# Reading a nanobody interface with Immunity protein 10

The target was Immunity protein 10 of a polymorphic toxin system from Pseudomonadota.

Target sequence: MMTYDLYGVECLNLVSAKAQIEALAGILFEERDSTYHGGVYYLYGDNSSEHFVLKNNIDPYDGEPVEQEFSDYPVLLYVNATGRSLELMEILKRKAGFSLLRHEVF

Starting nanobody, numbered sequentially along the chain: QVQLQESGGGLVQAGGSLRLSCKASGIGSGFRYMTWYRQAPGKERELVALIMSNGSIGTVDSVKGRFTISRDNVQNTVYLEMNNLKPEDTAVYYCNAFMKYNDTEYWGQGTQVTVSS

Co-folded model of the target and the binder:
Amino acid sequence: MMTYDLYGVECLNLVSAKAQIEALAGILFEERDSTYHGGVYYLYGDNSSEHFVLKNNIDPYDGEPVEQEFSDYPVLLYVNATGRSLELMEILKRKAGFSLLRHEVF
Amino acid sequence: QVQLQESGGGLVQAGGSLRLSCKASGIGSGFRYMTWYRQAPGKERELVALIMSNGSIGTVDSVKGRFTISRDNVQNTVYLEMNNLKPEDTAVYYCNAFMKYNDTEYWGQGTQVTVSS
Repeated sequence: MMTYDLYGVECLNLVSAKAQIEALAGILFEERDSTYHGGVYYLYGDNSSEHFVLKNNIDPYDGEPVEQEFSDYPVLLYVNATGRSLELMEILKRKAGFSLLRHEVF
Repeated sequence: QVQLQESGGGLVQAGGSLRLSCKASGIGSGFRYMTWYRQAPGKERELVALIMSNGSIGTVDSVKGRFTISRDNVQNTVYLEMNNLKPEDTAVYYCNAFMKYNDTEYWGQGTQVTVSS
């Protein structure tokens, strides 16, 4: 029922990616800062419902990619617990150039 | 060189079934996911279903429970099984492959599905 999608983008920095997602998906991110998420990151929603996490693909502790398999993607978007996975894919892939990297259904 | 060829379209009465095939040559295991899209006359092309290289699938709500995407790795063929077809499913159906590297996409030529009432 719940889908967890991972997207990556090569050509945008974190702030530019935030602005594009907000415009296309009609949401507002909150800025957060956490060592766990690689420093500054952006959050929409909460763990009880659909929630997005937008962050750099770098562990600030050791400088390694958070997603080792996808090291070519410096910015990552996690689209979590969503019921509108393919609708969002159409928007993000076609209009903002995000690449769908992982798609999991729970 | 990757080439995609769709087949299995045709004319069918409402409530009927069709199975579309997308044979992928030259693709091997180099794709991240494959998708079915459709385009009805006068409308924009829309995503219908996807299958990841690891076998995970997704389908849009309008066809959920009626359409099933699957893949045969030996034959490098992706299928779209369409059941309980409705006139609004009438469209040209396109296969697409999204590659693991450099975001390259390949498209098939399309196959017509016509559902009569």

Every structure and binding outcome here came from a computed prediction, not a measurement.

## CDR2 and CDR3 beside the target's strands

Once G58D was made in CDR2, the predicted interaction with the target was strengthened. The binder's Gly58 had only grazed target Leu86 and His103, whereas Asp58 rested against both and hydrogen-bonded to the histidine. Elsewhere in the binder, Leu47 traded target Met89 for Glu90, Ile57 lost its backbone hydrogen bond to target His103, and Val60 left target Leu86. Filling the space with a short polar side chain apparently outweighed those losses, and this design became the baseline.

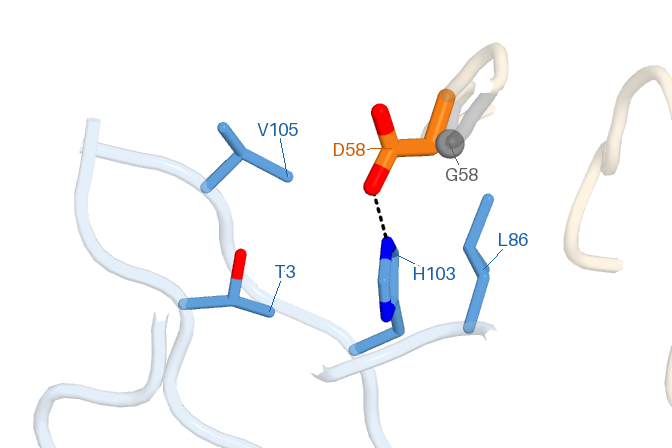
G58D, with the old side chain in gray, the new one in orange, and target Thr3, Leu86, His103 and Val105 in blue. The close-ups each come from a single predicted structure, whose polar contacts are dashed; the text follows the consensus of the predictions, so the two can differ.

The pair S56A and K100R was expected to weaken binding greatly. In the baseline, the binder's Ser56 had hydrogen-bonded to the backbone of target His103, while Lys100 in CDR3 only brushed target Tyr73. The variant could not be placed reliably on the target. Alanine lacks serine's hydroxyl, so the missing bond was a plausible cause, but this step did not separate the mutations.

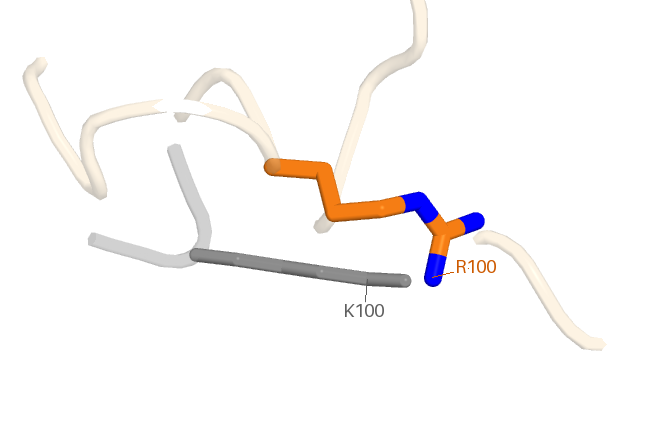
K100R, with the variant laid onto the earlier design's pose and no target residue near enough to draw.

When D58S and F98R were put into the binder, predicted affinity fell. The nanobody shifted: Ser58 hydrogen-bonded to target Tyr4 in place of His103, and the binder's Ser56 lost its bond to the target backbone. Phe98 in CDR3 had lain against target Lys93 and Ser99, but Arg98 reached the target's C-terminal end, forming a salt bridge with Glu104, bonding to the Val105 backbone and touching Phe106. These new contacts seemingly did not repay the loss of the old arrangement.

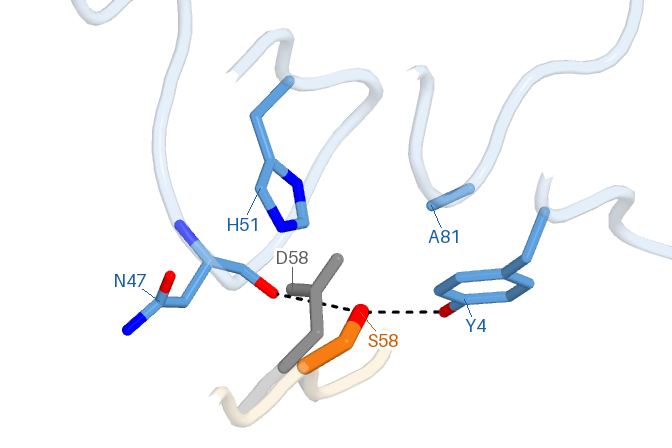
D58S near target Tyr4, Asn47, His51 and Ala81, with the old binder laid onto the new pose.

At the same positions, D58P and F98D together had a roughly neutral influence on modelled binding. The nanobody adopted a different pose, with Pro58 against target Leu100 and Leu101 instead of Leu86 and His103. The binder's Asp98 replaced aromatic packing with salt bridges to target Lys93 and Arg94, natural partners for a carboxylate. A tie in another pose said little about whether either mutation suited the original one, and the baseline stayed.

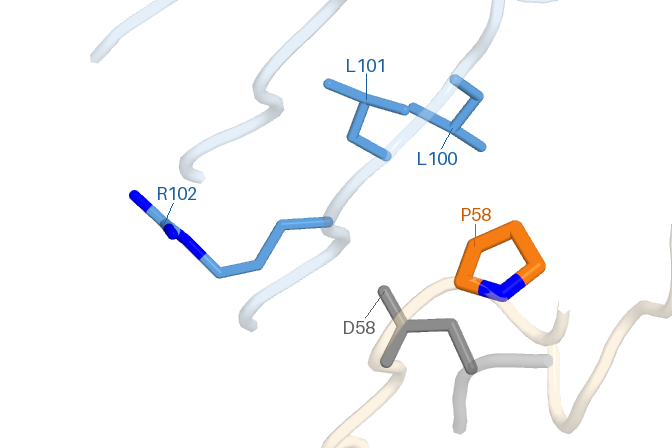
D58P near target Leu100, Leu101 and Arg102, with the old binder laid onto the new pose.

## CDR1 and the contacts along the target's helix

Once R32I and Y33W were made in CDR1, the predicted interaction was severely undermined. The binder's Arg32 had hydrogen-bonded to target Tyr73 and leaned on Leu101, while its Tyr33 sat against target Met89 and Leu100. No trustworthy pose emerged for the variant. Isoleucine cannot make a side-chain hydrogen bond and tryptophan needs more room than tyrosine, so either could have contributed.

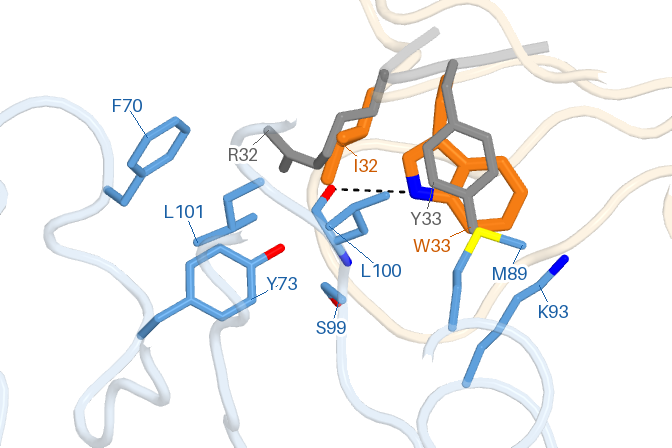
R32I and Y33W with target Phe70, Tyr73, Met89, Lys93, Ser99, Leu100 and Leu101.

T59M with E105Q was expected to weaken binding sharply. The binder's Thr59 had made only glancing contact with target Leu86, but Glu105 in CDR3 had formed a salt bridge with target Lys93. Glutamine keeps roughly the shape of glutamate without its charge, which made the lost bridge the likelier explanation. With two mutations and no dependable model of the complex, that remained an inference.

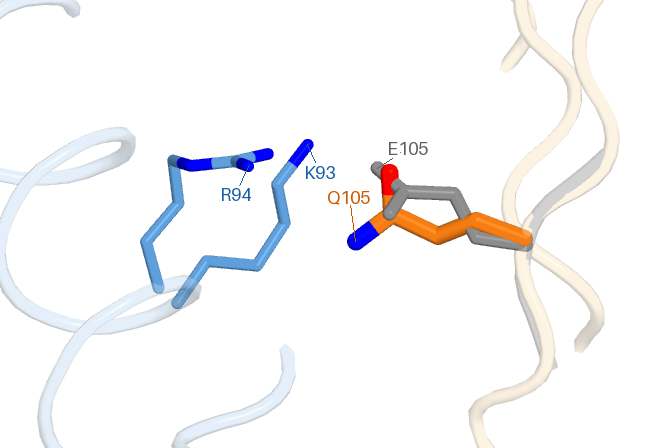
E105Q near target Lys93 and Arg94, with the variant laid onto the earlier design's pose.

When D58E alone was put into the binder, predicted affinity fell steeply. Asp58 had fitted against target Leu86 and His103 while hydrogen-bonding to the latter, and with Glu58 the nanobody found no convincing placement. The charge was unchanged and the side chain just one methylene longer. This suggested that aspartate's benefit depended on its reach, and that negative charge alone was insufficient.

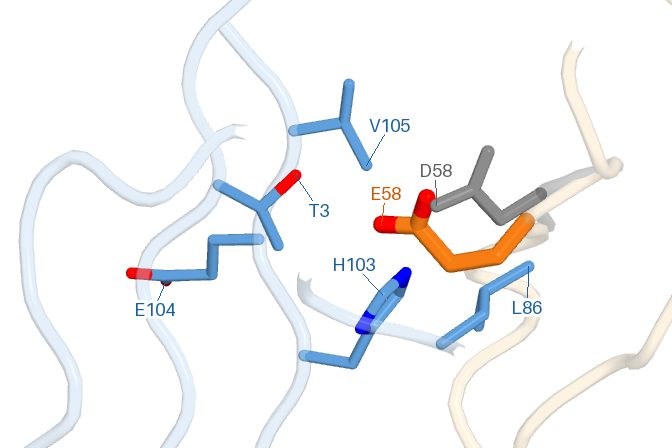
D58E near target Thr3, Leu86, His103, Glu104 and Val105, with the variant laid onto the earlier design's pose.

Y33H within CDR1 disfavored binding in the prediction. The binder's Tyr33 had covered target Met89 and Leu100. In the variant's different pose, His33 lay against target His37 and hydrogen-bonded to it and to the backbone of target Tyr36. The smaller, more polar ring was probably a poorer match for the original hydrophobic patch.

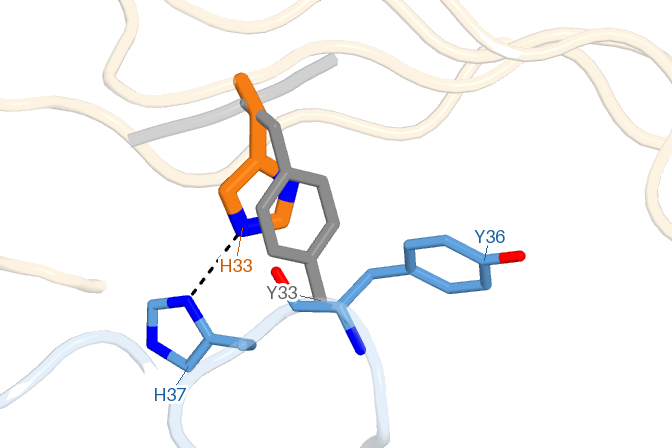
Y33H near target Tyr36 and His37, with the old binder laid onto the new pose.

## Polar and aromatic side chains of the loops

Once D103L was made in CDR3, the modelled interaction was badly undermined. The binder's Asp103 had hydrogen-bonded to target Tyr73 and Ser99, whereas Leu103 simply rested against target Glu10. The binder's Leu47 regained target Met89, to little apparent benefit. In the starting design the aspartate had sat close to the like charge of Glu10, so neutralizing it might have seemed helpful. The likely cost was leaving polar neighbors with a side chain unable to bond to them.

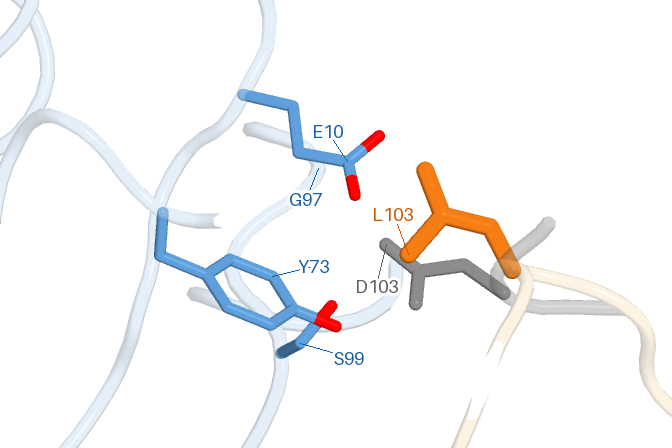
D103L with target Glu10, Tyr73, Gly97 and Ser99.

F98L was expected to weaken binding. The binder's Phe98 had been seated against target Lys93 and Ser99, but the variant docked differently, with Leu98 touching target His37. Leucine is also hydrophobic, so the broad, flat ring may have been what helped hold the original orientation.

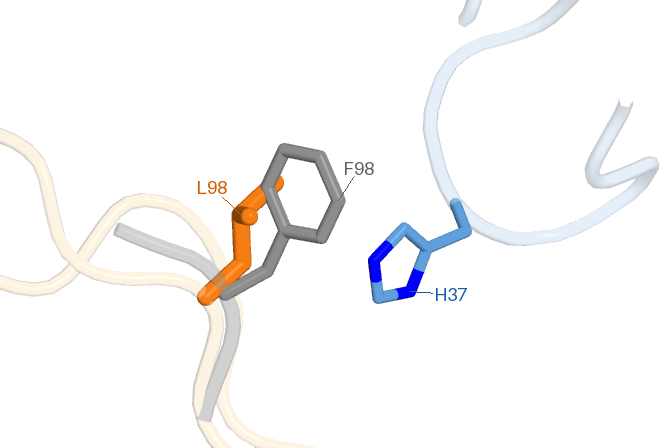
F98L near target His37, with the old binder laid onto the new pose.

When R32P and D58Y went into the binder together, computed affinity dropped greatly. The mutations removed the side chains that had hydrogen-bonded to target Tyr73 and His103, respectively, and no reliable complex was obtained. Proline could have constrained CDR1, and tyrosine could have crowded a site where even glutamate had fared poorly. Their shares of the loss could not be separated.

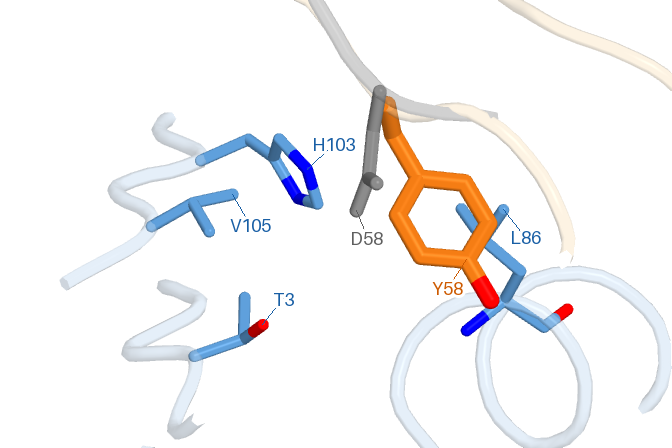
D58Y near target Thr3, Leu86, His103 and Val105, with the variant laid onto the earlier design's pose.

Y33W on its own within CDR1 strongly disfavored predicted binding. Where the binder's Tyr33 had nestled against target Met89 and Leu100, tryptophan left the pose uncertain. This step showed that Y33W could cause a large loss without its earlier partner, R32I. Since histidine had also lost ground, the site seemed to prefer tyrosine's particular size and shape over aromatic rings in general.

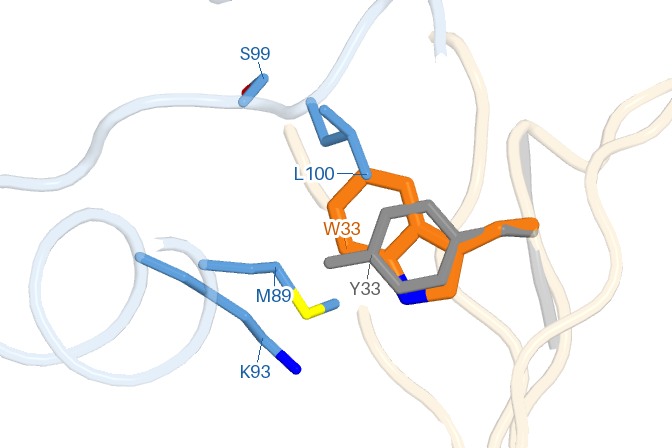
Y33W with target Met89, Lys93, Ser99 and Leu100.

Once D103R was made, the predicted interaction was strengthened. The binder's Arg103 kept a hydrogen bond to target Tyr73 and gave up the one to Ser99, but it formed salt bridges with target Glu10 and Asp72 and lay along Glu10 and Tyr73. The binder's Leu50 and Val60 also gained contact with target Leu86, while its Phe98 left target Lys93. Unlike leucine, arginine could both hydrogen-bond and complement the acidic patch, which probably explained the gain. The baseline now carried G58D and D103R.

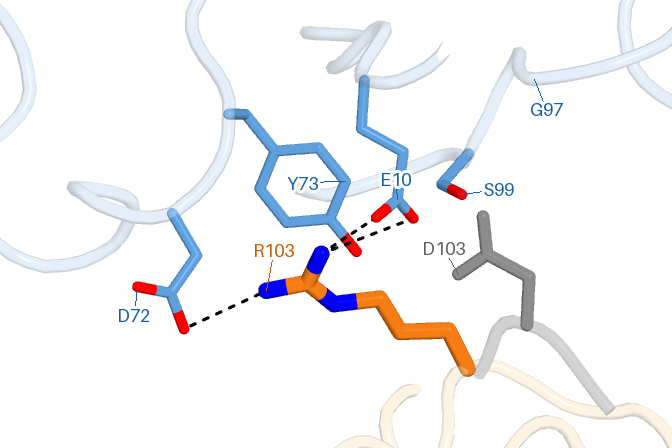
D103R with target Glu10, Asp72, Tyr73, Gly97 and Ser99.

## CDR1 over the target's Leu100 and Leu101

Y33K with I57S was expected to weaken binding greatly. In a shifted pose, the binder's Lys33 still touched target Leu100, but it lost tyrosine's contact with Met89 and brought a positive charge near target Lys93. The binder's Ile57 had only skimmed target His103 and Val105, and Ser57 made no lasting contact. Its Met52 also left target Arg102, and its Arg103 lost the hydrogen bond to target Tyr73. Repulsion and poorer packing at position 33 were plausible causes, though I57S could not be cleared.

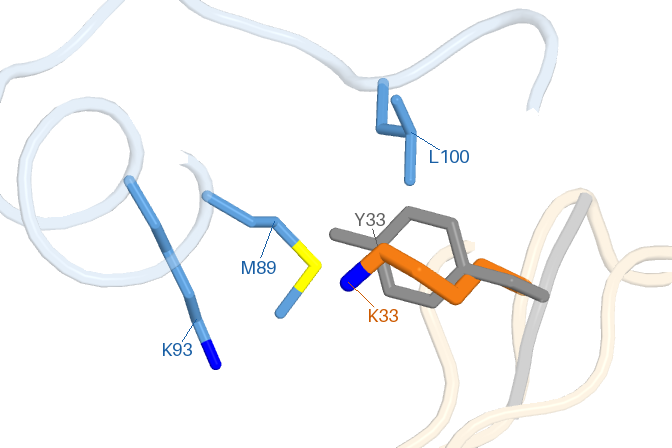
Y33K with target Met89, Lys93 and Leu100.

When R32G was put into the binder, predicted affinity held about level. In this baseline Arg32 had touched target Phe70, Leu100 and Leu101, and glycine kept none of those contacts. The binder's Arg103 gained a hydrogen bond to the backbone of target Asp72, while its Val60 left target Leu86. Either Arg32 contributed little despite its contacts, or the adjustment compensated. The mutation was not carried forward.

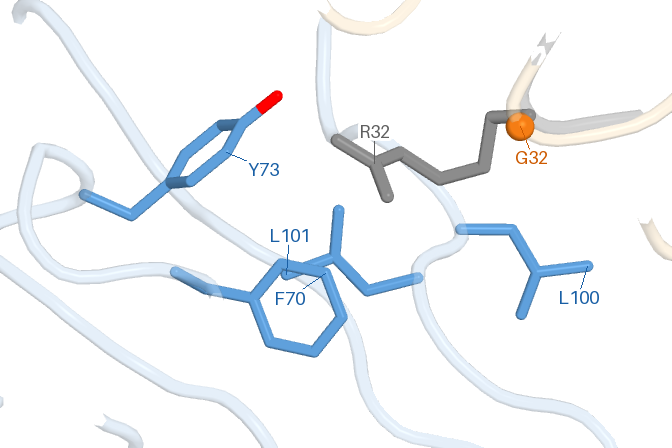
R32G with target Phe70, Tyr73, Leu100 and Leu101.

## Around the target's Lys93, Ser99 and His103

S53D in CDR2 and E105D in CDR3 together favored binding in the prediction. Binder position 53 had no persistent target contact as either serine or aspartate. The binder's Asp105 kept the salt bridge with target Lys93, though it no longer packed against the lysine as glutamate had. The contacts did not explain the gain, and neither mutation could be credited alone. Both joined the baseline.

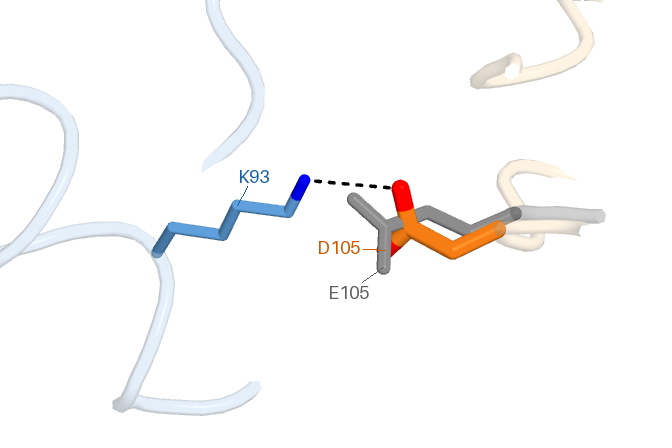
E105D with target Lys93.

Once F31L and S56V were made, the modelled interaction was undermined. Binder position 31 had no stable target contact before or after, while Val56 merely leaned on target His103 where serine had bonded to its backbone. The backbones of binder Arg45 and Leu47 gained hydrogen bonds to target Arg94 and Glu90, respectively. However, the binder's Arg32 left target Phe70, and its Tyr33 and Met52 left target Leu100. This again pointed to the Ser56 hydroxyl, although a second mutation again clouded the inference.

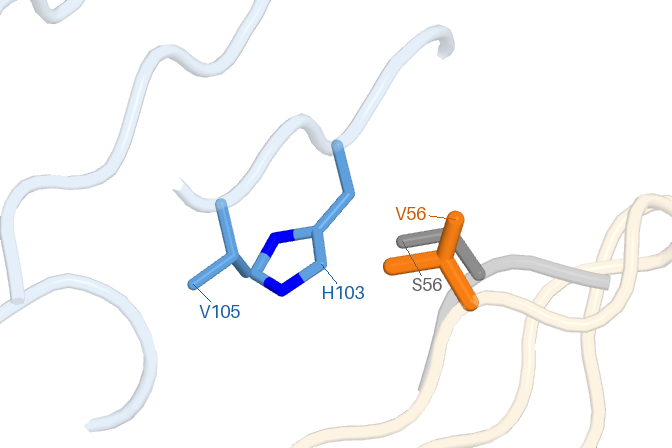
S56V with target His103 and Val105.

L50I with D105Q was expected to weaken binding severely. The binder's Leu50 had fitted among target Leu86, Met89 and His103, and its Asp105 had paired with target Lys93. The variant yielded no credible pose. Isoleucine branches closer to the backbone and may have fitted less well, while glutamine could not supply the salt bridge. Both steps with glutamine at position 105 had fared very poorly, though neither tested it alone.

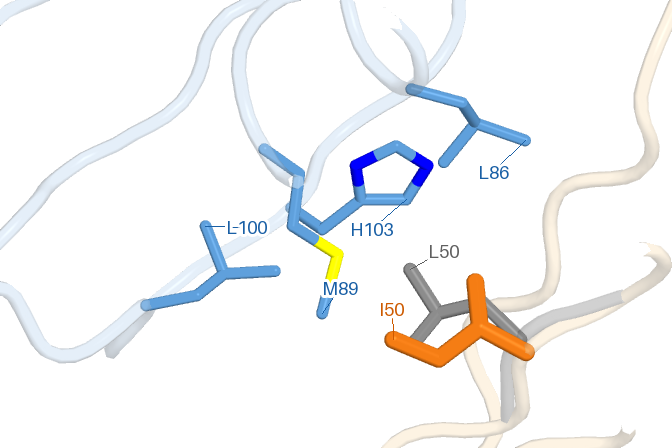
L50I near target Leu86, Met89, Leu100 and His103, with the variant laid onto the earlier design's pose.

When F98L was put into the current baseline, predicted affinity fell, as it had earlier. This time the binder's Leu98 stayed near target Ser99 but scarcely reached it, whereas phenylalanine had pressed against it. The binder's Leu50 gained contact with target Leu100, but its Arg103 lost the hydrogen bond to target Tyr73. The larger ring may have both filled space and steadied the rest of CDR3, and Phe98 was retained.

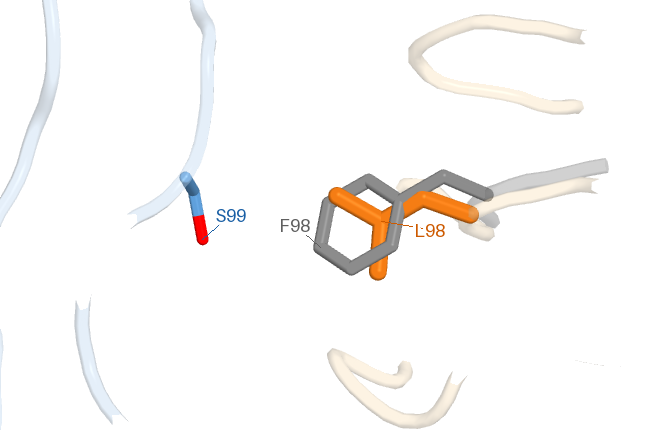
F98L with target Ser99.

## The whole interface

The best design carried S53D, G58D, D103R and E105D, and its predicted binding was far better than that of the starting nanobody. Its interface was modelled with confidence.

Final sequence: QVQLQESGGGLVQAGGSLRLSCKASGIGSGFRYMTWYRQAPGKERELVALIMDNGSIDTVDSVKGRFTISRDNVQNTVYLEMNNLKPEDTAVYYCNAFMKYNRTDYWGQGTQVTVSS

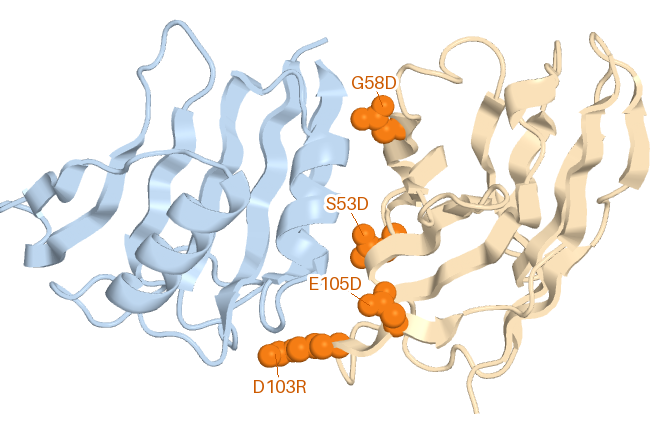
The final complex, with the target in pale blue, the binder in pale orange and the side chains that differ from the start as orange spheres.

The predictions favored a binder that covered the target's hydrophobic Leu86, Met89 and Leu100 with closely fitting side chains. The binder's Tyr33, Leu50 and Met52 did this with help from framework Leu47 and Val60, while framework Tyr37 hydrogen-bonded to target Glu90. Tyrosine was preferred over histidine or tryptophan at binder position 33, and phenylalanine over leucine at position 98, beside target Ser99.

Around that patch, the predictions favored specific polar partners on the binder: a short aspartate at 58 for target His103, and an arginine at 103 for target Glu10, Asp72 and Tyr73. Evidence from paired mutations also supported serine at 56 for the target's backbone and an acidic residue at 105 for target Lys93. The binder's Arg32 appeared dispensable, and the contribution of its Asp53 remained unresolved.

The predictions disfavored lengthening the binder's side chain at 58, putting leucine at 103 and resizing the ring at 33. Less certainly, they disfavored removing the hydroxyl at 56 or the charge at 105. Even conservative mutations such as D58E and Y33W brought large predicted losses, so chemical similarity was a poor guide unless the shape also fitted.